# A helical minibinder against Perkinsus olseni archease

The target is protein archease from Perkinsus olseni.

Target sequence: MSQEHFELPSDVNRERKWEYLDHPADVIIHAWGRDYKEALENSGEALTGYMTEITEVNPVLKEPFSLIPVAICITGWLHLIRNRYKFLEELLFLFYERDSFLTRCVRIERLDLKQGAIDAHVYGEHMDLSRHEQGTEIKAITLHGMEIDEGEDGGNRCDIHFLIDI

Starting binder: MSLEEELPLMLQDLLDMNDYLAARAQDFNDNGDQWSDQRRAEYQADFNARYPVLLAKQAVYFVKREEYKNQ

All structures and binding outcomes here are computed predictions, not measurements.

## The surface around target Trp77 and its flanking loops

The first trial combines L11F, N18H and L54F, and the variant is thought to leave the binder less able to bind than the starting design. Originally, binder Leu11 packs against target Trp77 and Leu143, while Asn18 hydrogen-bonds to target Thr75 and rests on Leu78. Binder Leu54 only grazes the target. The variant has no reliable pose; crowding or lost hydrogen bonds could be responsible.

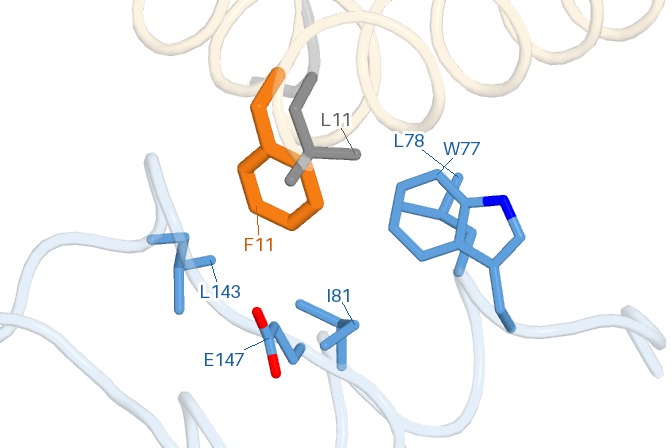
L11F beside target Trp77, Leu78 and Leu143, with the old side chain gray, the new one orange and target residues blue. Here and below, any dashes link polar atoms that lie close in one sampled model; the text goes by what most predictions agree on, which may be fewer bonds.

With K69F, the predicted hold on the target loosens. Binder Lys69, on the second helix, lies against target Ile148. Phenylalanine might seem a natural partner for isoleucine, but no dependable placement emerges, and the old contact does not explain why. The starting design remains the running best.

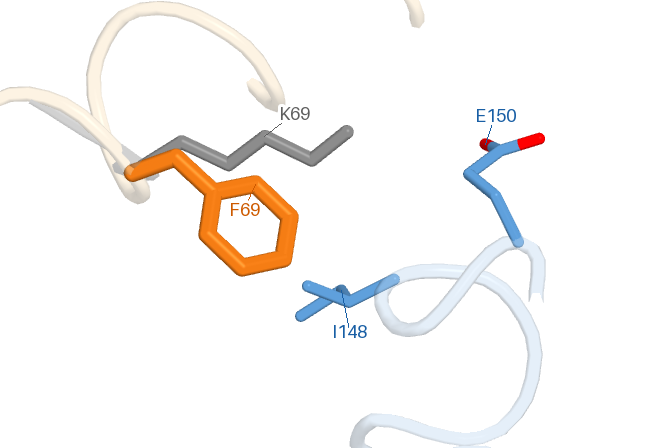
K69F laid onto the earlier pose, near target Ile148 and Glu150.

Following A22S, the binder is predicted to bind much more strongly. On the first helix, Ala22 only brushes target Ile72 and Ile74, whereas serine hydrogen-bonds to the Ile74 backbone. Loops often leave backbone groups available, and a small hydroxyl can reach them with little added bulk. Further along, binder Leu15 gains packing on target Ile81, Asn18 packs on Thr75, and Asp16 forms a salt bridge with Arg82, suggesting that the whole helix seats better. This becomes the running best.

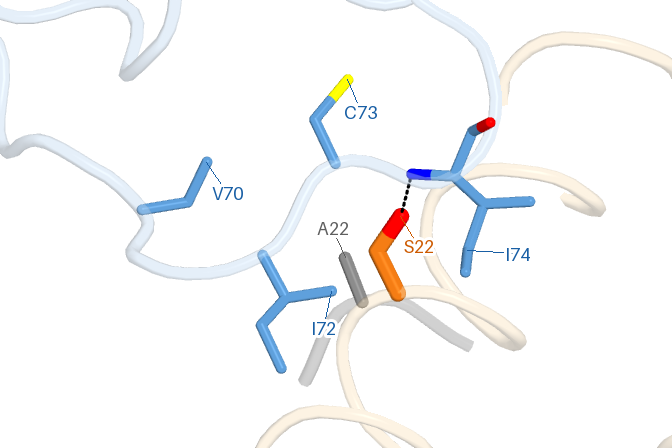
A22S beside target Val70, Ile72, Cys73 and Ile74.

For Y68A, the computed binding verdict is strongly unfavorable. Binder Tyr68 makes only glancing contact with target His144, and alanine keeps no stable contact. Yet the binder also loses Ser22's hydrogen bond, Asn18's packing on target Thr75 and a salt bridge from Arg65 to target Glu147. The ring may support the overall pose more than its direct contact suggests.

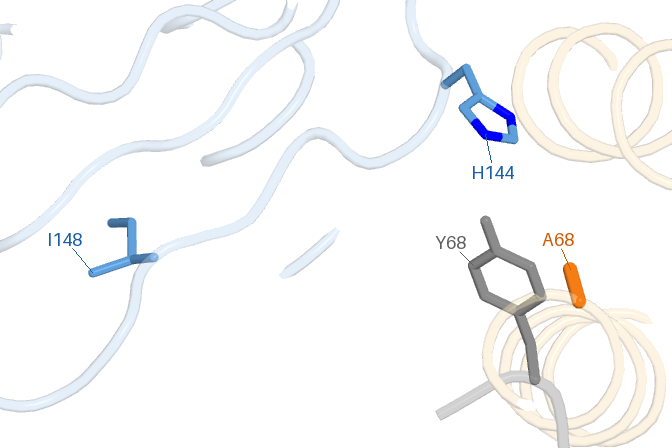
Y68A near target His144 and Ile148.

The Y61W, F62L and K69N variant is expected to be far less able to bind. Binder Tyr61 and Phe62 both pack on target Trp77, while Lys69 has no lasting contact in the running best. Enlarging one aromatic residue and removing its neighbor's ring may spoil the fit, but with no reliable pose the mutations cannot be judged separately.

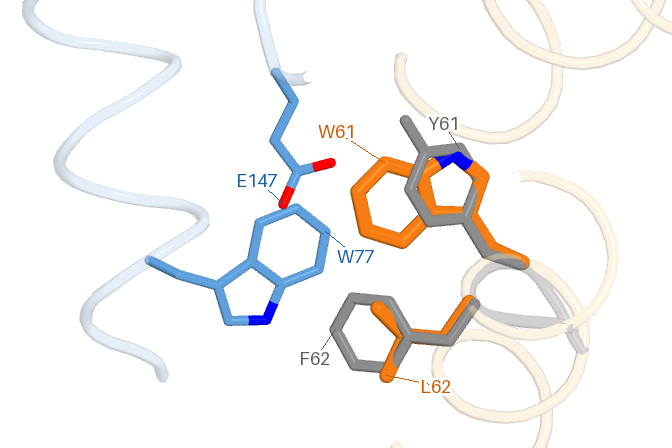
Y61W and F62L laid onto the earlier pose, beside target Trp77 and Glu147.

## The interface rim and the contacts along both helices

With Q12E, the modelled hold tightens. Binder residue 12 packs on target Leu143 both before and after, so the contacts do not explain the gain. Glutamate keeps glutamine's shape and adds a negative charge that may suit nearby target Arg82, although no salt bridge between them appears. The running best now carries A22S and Q12E.

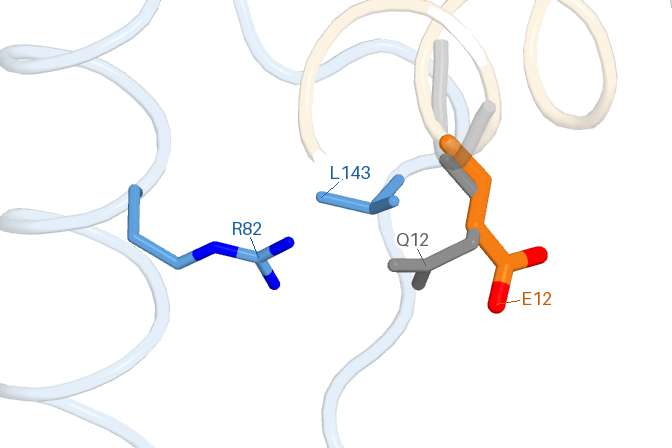
Q12E near target Arg82 and Leu143.

Following E4I, A25L and Q58M, predicted binding is much weaker. Binder Glu4 hydrogen-bonds to target His23, Ala25 packs on target Ile72, and Gln58 both packs on and hydrogen-bonds to target Trp77. The variant cannot be placed with confidence. It replaces polar partners with nonpolar side chains and enlarges a small contact residue, any of which could matter.

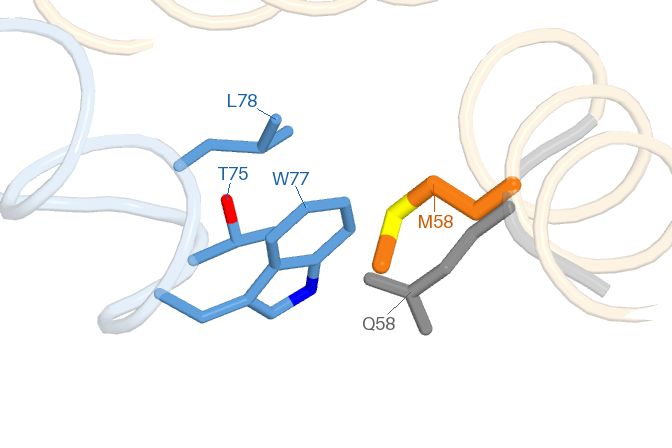
Q58M beside target Thr75, Trp77 and Leu78.

For E42D, the predicted verdict is about neutral. Neither glutamate nor aspartate at this position on the binder's second helix keeps contact with the target, so shortening the side chain while retaining its charge plausibly matters little. The running best keeps Glu42.

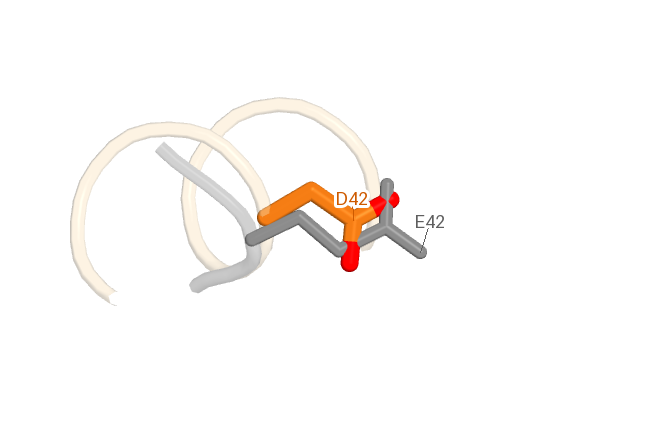
E42D, with no target residue close enough to draw.

The P8Q, L21F and Q58M variant is thought to be far less able to bind. Binder Pro8 packs on target His144, Leu21 skims Ile74, and Gln58 hydrogen-bonds to Trp77; after mutation, no convincing pose remains. Both variants containing Q58M fare poorly, which hints that the glutamine matters, but neither isolates it.

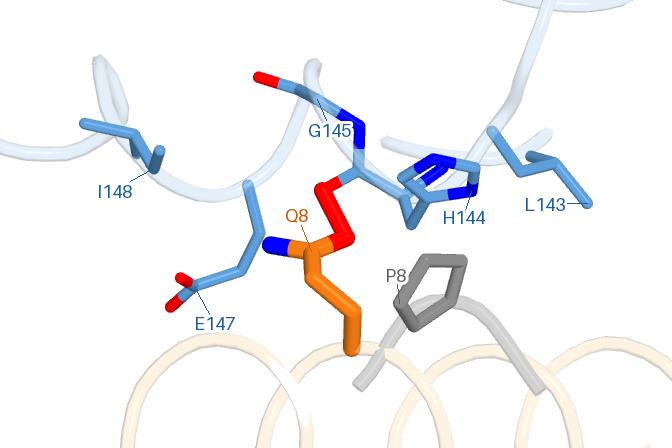
P8Q beside target Leu143, His144, Gly145 and Ile148.

With L11V, L14M and N29H, the computed hold loosens. Binder Met14 preserves leucine's packing on target Trp77 and Leu78, and His29 stays against Ile72. The shorter Val11, however, leaves target Trp77 and Leu143 and packs on Glu147. The binder also loses the Asp16 salt bridge, Asn18's packing on target Thr75 and the Ser22 hydrogen bond. The mutations together may unseat the first helix.

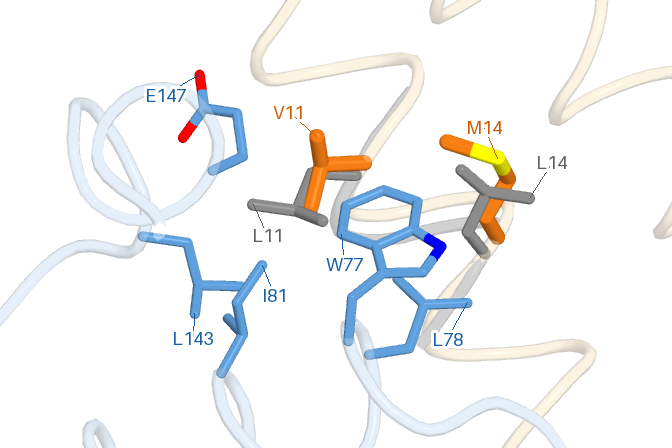
L11V and L14M beside target Trp77, Leu78, Leu143 and Glu147.

## The target loop from Leu143 to Asp149

Following E4Y, P8N and R65K, the binder is expected to bind more strongly. Binder Tyr4 gives up glutamate's hydrogen bond to target His23, instead packing on Ile148 and hydrogen-bonding to Asp149 and the Gly145 backbone. Binder Asn8 keeps proline's contact with target His144, adds Ile148 and also bonds to the Gly145 backbone.

Binder Lys65 trades arginine's packing on target Ile148 for packing and a salt bridge with Glu147, while binder Leu7 now meets Ile148. This mixture of polar tips and nonpolar surfaces appears to suit a loop offering both kinds of partner, though the credit belongs to the set. All three mutations enter the running best.

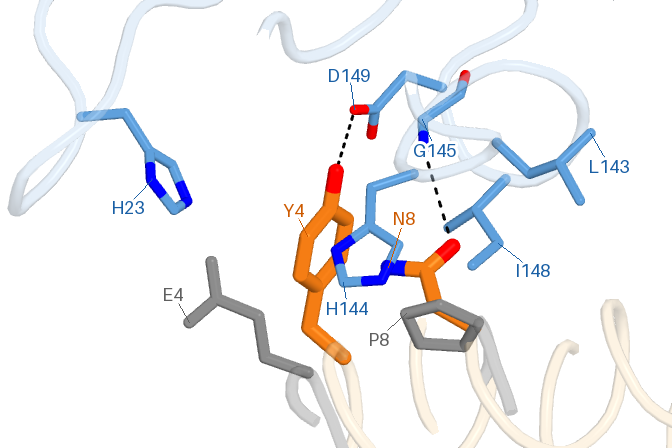
E4Y and P8N among target His23, His144, Gly145, Ile148 and Asp149.

For Y4K, L54T and Y68R, the modelled verdict is strongly unfavorable. Binder Tyr4 and Tyr68 both pack on target Ile148 in the running best, while Leu54 lightly touches Thr75 and Leu78. The variant has no reliable pose. Flexible, charged side chains may be poor substitutes for the rings around Ile148, although L54T could contribute too.

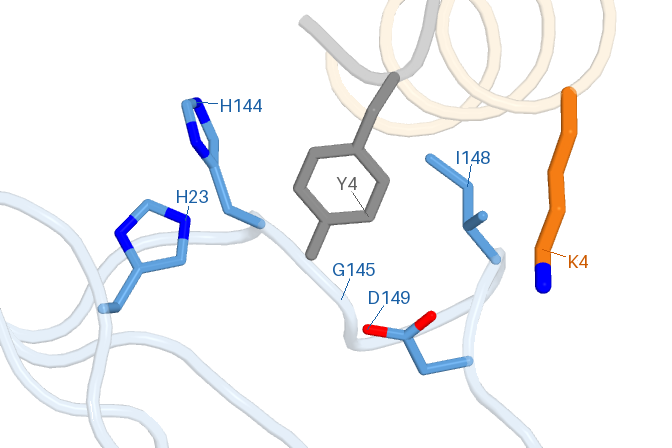
Y4K laid onto the earlier pose, near target Gly145, Ile148 and Asp149.

The L11K, E12D and Y51F variant is predicted to be much less able to bind. Binder Leu11 now rests on target Trp77 and Glu147, Glu12 on Leu143, and Tyr51 on Ile74. No trustworthy pose survives the changes. Burying a lysine charge beside Trp77 could be costly, but the shortened acid and the missing hydroxyl remain possible causes.

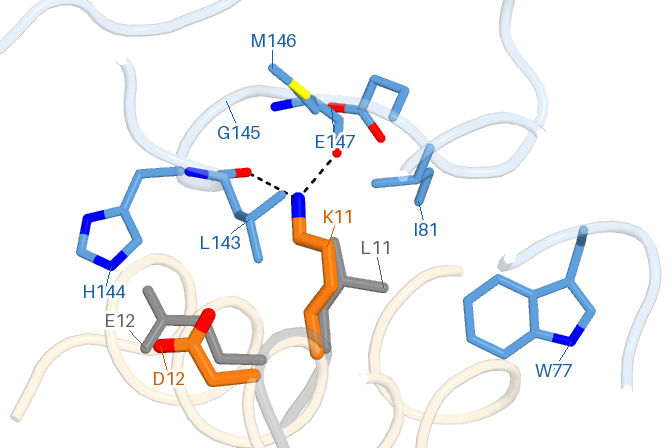
L11K and E12D beside target Trp77, Leu143 and Glu147.

With Y61R, the predicted hold loosens sharply. Binder Tyr61 packs on target Trp77 and Glu147 and hydrogen-bonds to the latter. Arginine could in principle pair with that glutamate, yet the variant finds no dependable pose. Charge attraction apparently cannot replace the fit of the tyrosine ring and its hydroxyl.

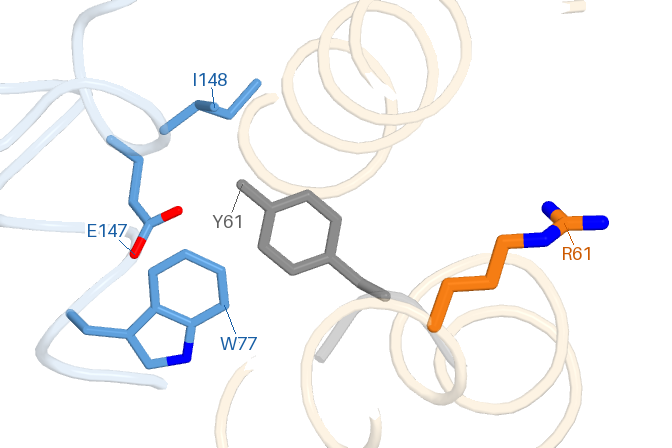
Y61R laid onto the earlier pose, beside target Trp77, Glu147 and Ile148.

## The contact face of the binder's first helix

Following L21V, computed binding is weaker. Binder Val21 packs on target Ile74, which leucine only grazes, but binder Phe47 loses its own contact with Ile74. One contact is thus exchanged for another. Valine's lower preference for helices may add to the cost.

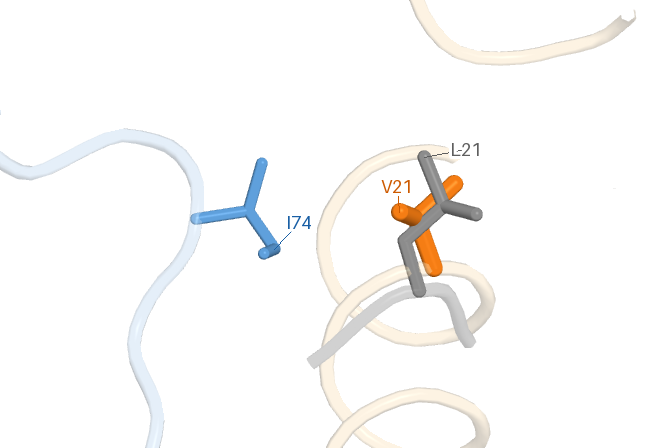
L21V beside target Ile74.

For N8F, the predicted verdict is strongly unfavorable. Binder Phe8 still packs on target His144 but loses asparagine's contact with Ile148 and its bond to the Gly145 backbone. Binder Tyr4 shifts onto His144 as well, abandoning target Gly145, Ile148 and Asp149. This single mutation suggests that the compact amide both binds the loop and lets the tyrosine sit properly.

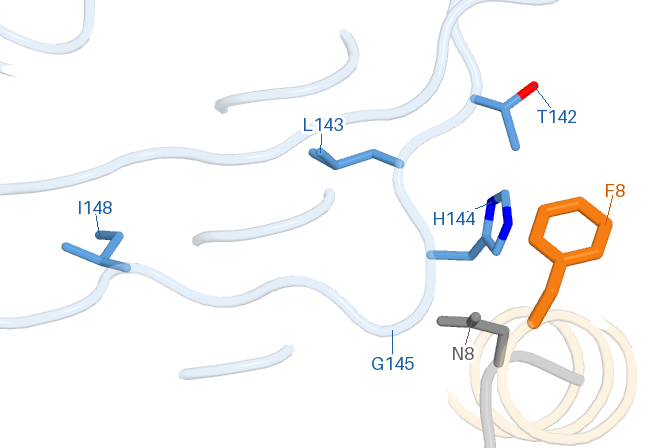
N8F beside target His144, Gly145 and Ile148.

The L14S variant is thought to be far less able to bind. Binder Leu14 packs on target Trp77 and Leu78, and with serine no reliable pose is found. A small polar residue probably leaves this hydrophobic patch poorly covered, whereas the earlier methionine could still reach both residues.

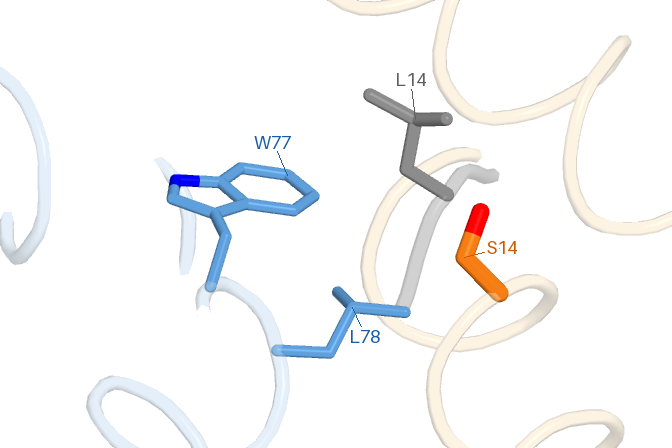
L14S beside target Trp77 and Leu78.

## The whole interface

The best design overall carries E4Y, P8N, Q12E, A22S and R65K. It has a confidently modelled interface and is predicted to bind far better than the starting design.

Final binder: MSLYEELNLMLEDLLDMNDYLSARAQDFNDNGDQWSDQRRAEYQADFNARYPVLLAKQAVYFVKKEEYKNQ

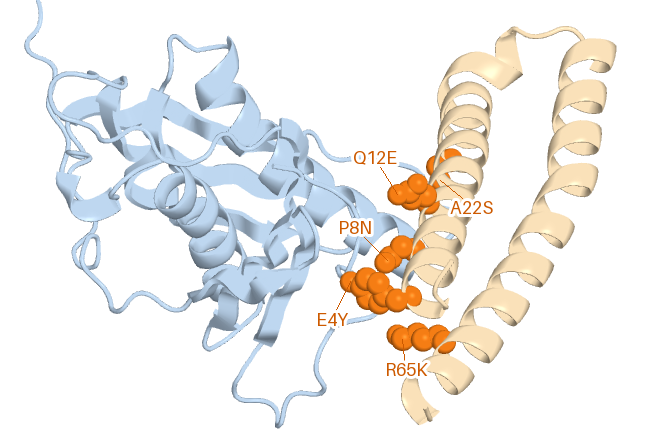
The final complex, with the target pale blue, the binder pale orange and side chains that differ from the start as orange spheres.

The predictions favor a hydrophobic center over target Trp77 and Leu78, formed by binder Leu11, Leu14, Leu15, Tyr61 and Phe62, with Gln58 supplying a hydrogen bond. Along target Ile72 to Thr75, they favor a small hydroxyl at binder position 22 and the Asn18 amide for backbone bonding, with Phe47 and Tyr51 covering target Ile74.

At target His144 to Asp149, the favored arrangement is a compact amide at binder position 8, with tyrosines at 4 and 68 packing on target Ile148. Complementary charges line the edges: binder Asp16 and Asp19 meet target Arg82, Lys65 meets target Glu147, and glutamate is preferred to glutamine at binder position 12.

In the binder, the predictions argue against a bulky ring at 8 or 69, a small polar residue at 14, valine at 21, arginine at 61 and trimming Tyr68. They also counsel caution with changes to Leu11 and Gln58, although these are tested only alongside other mutations.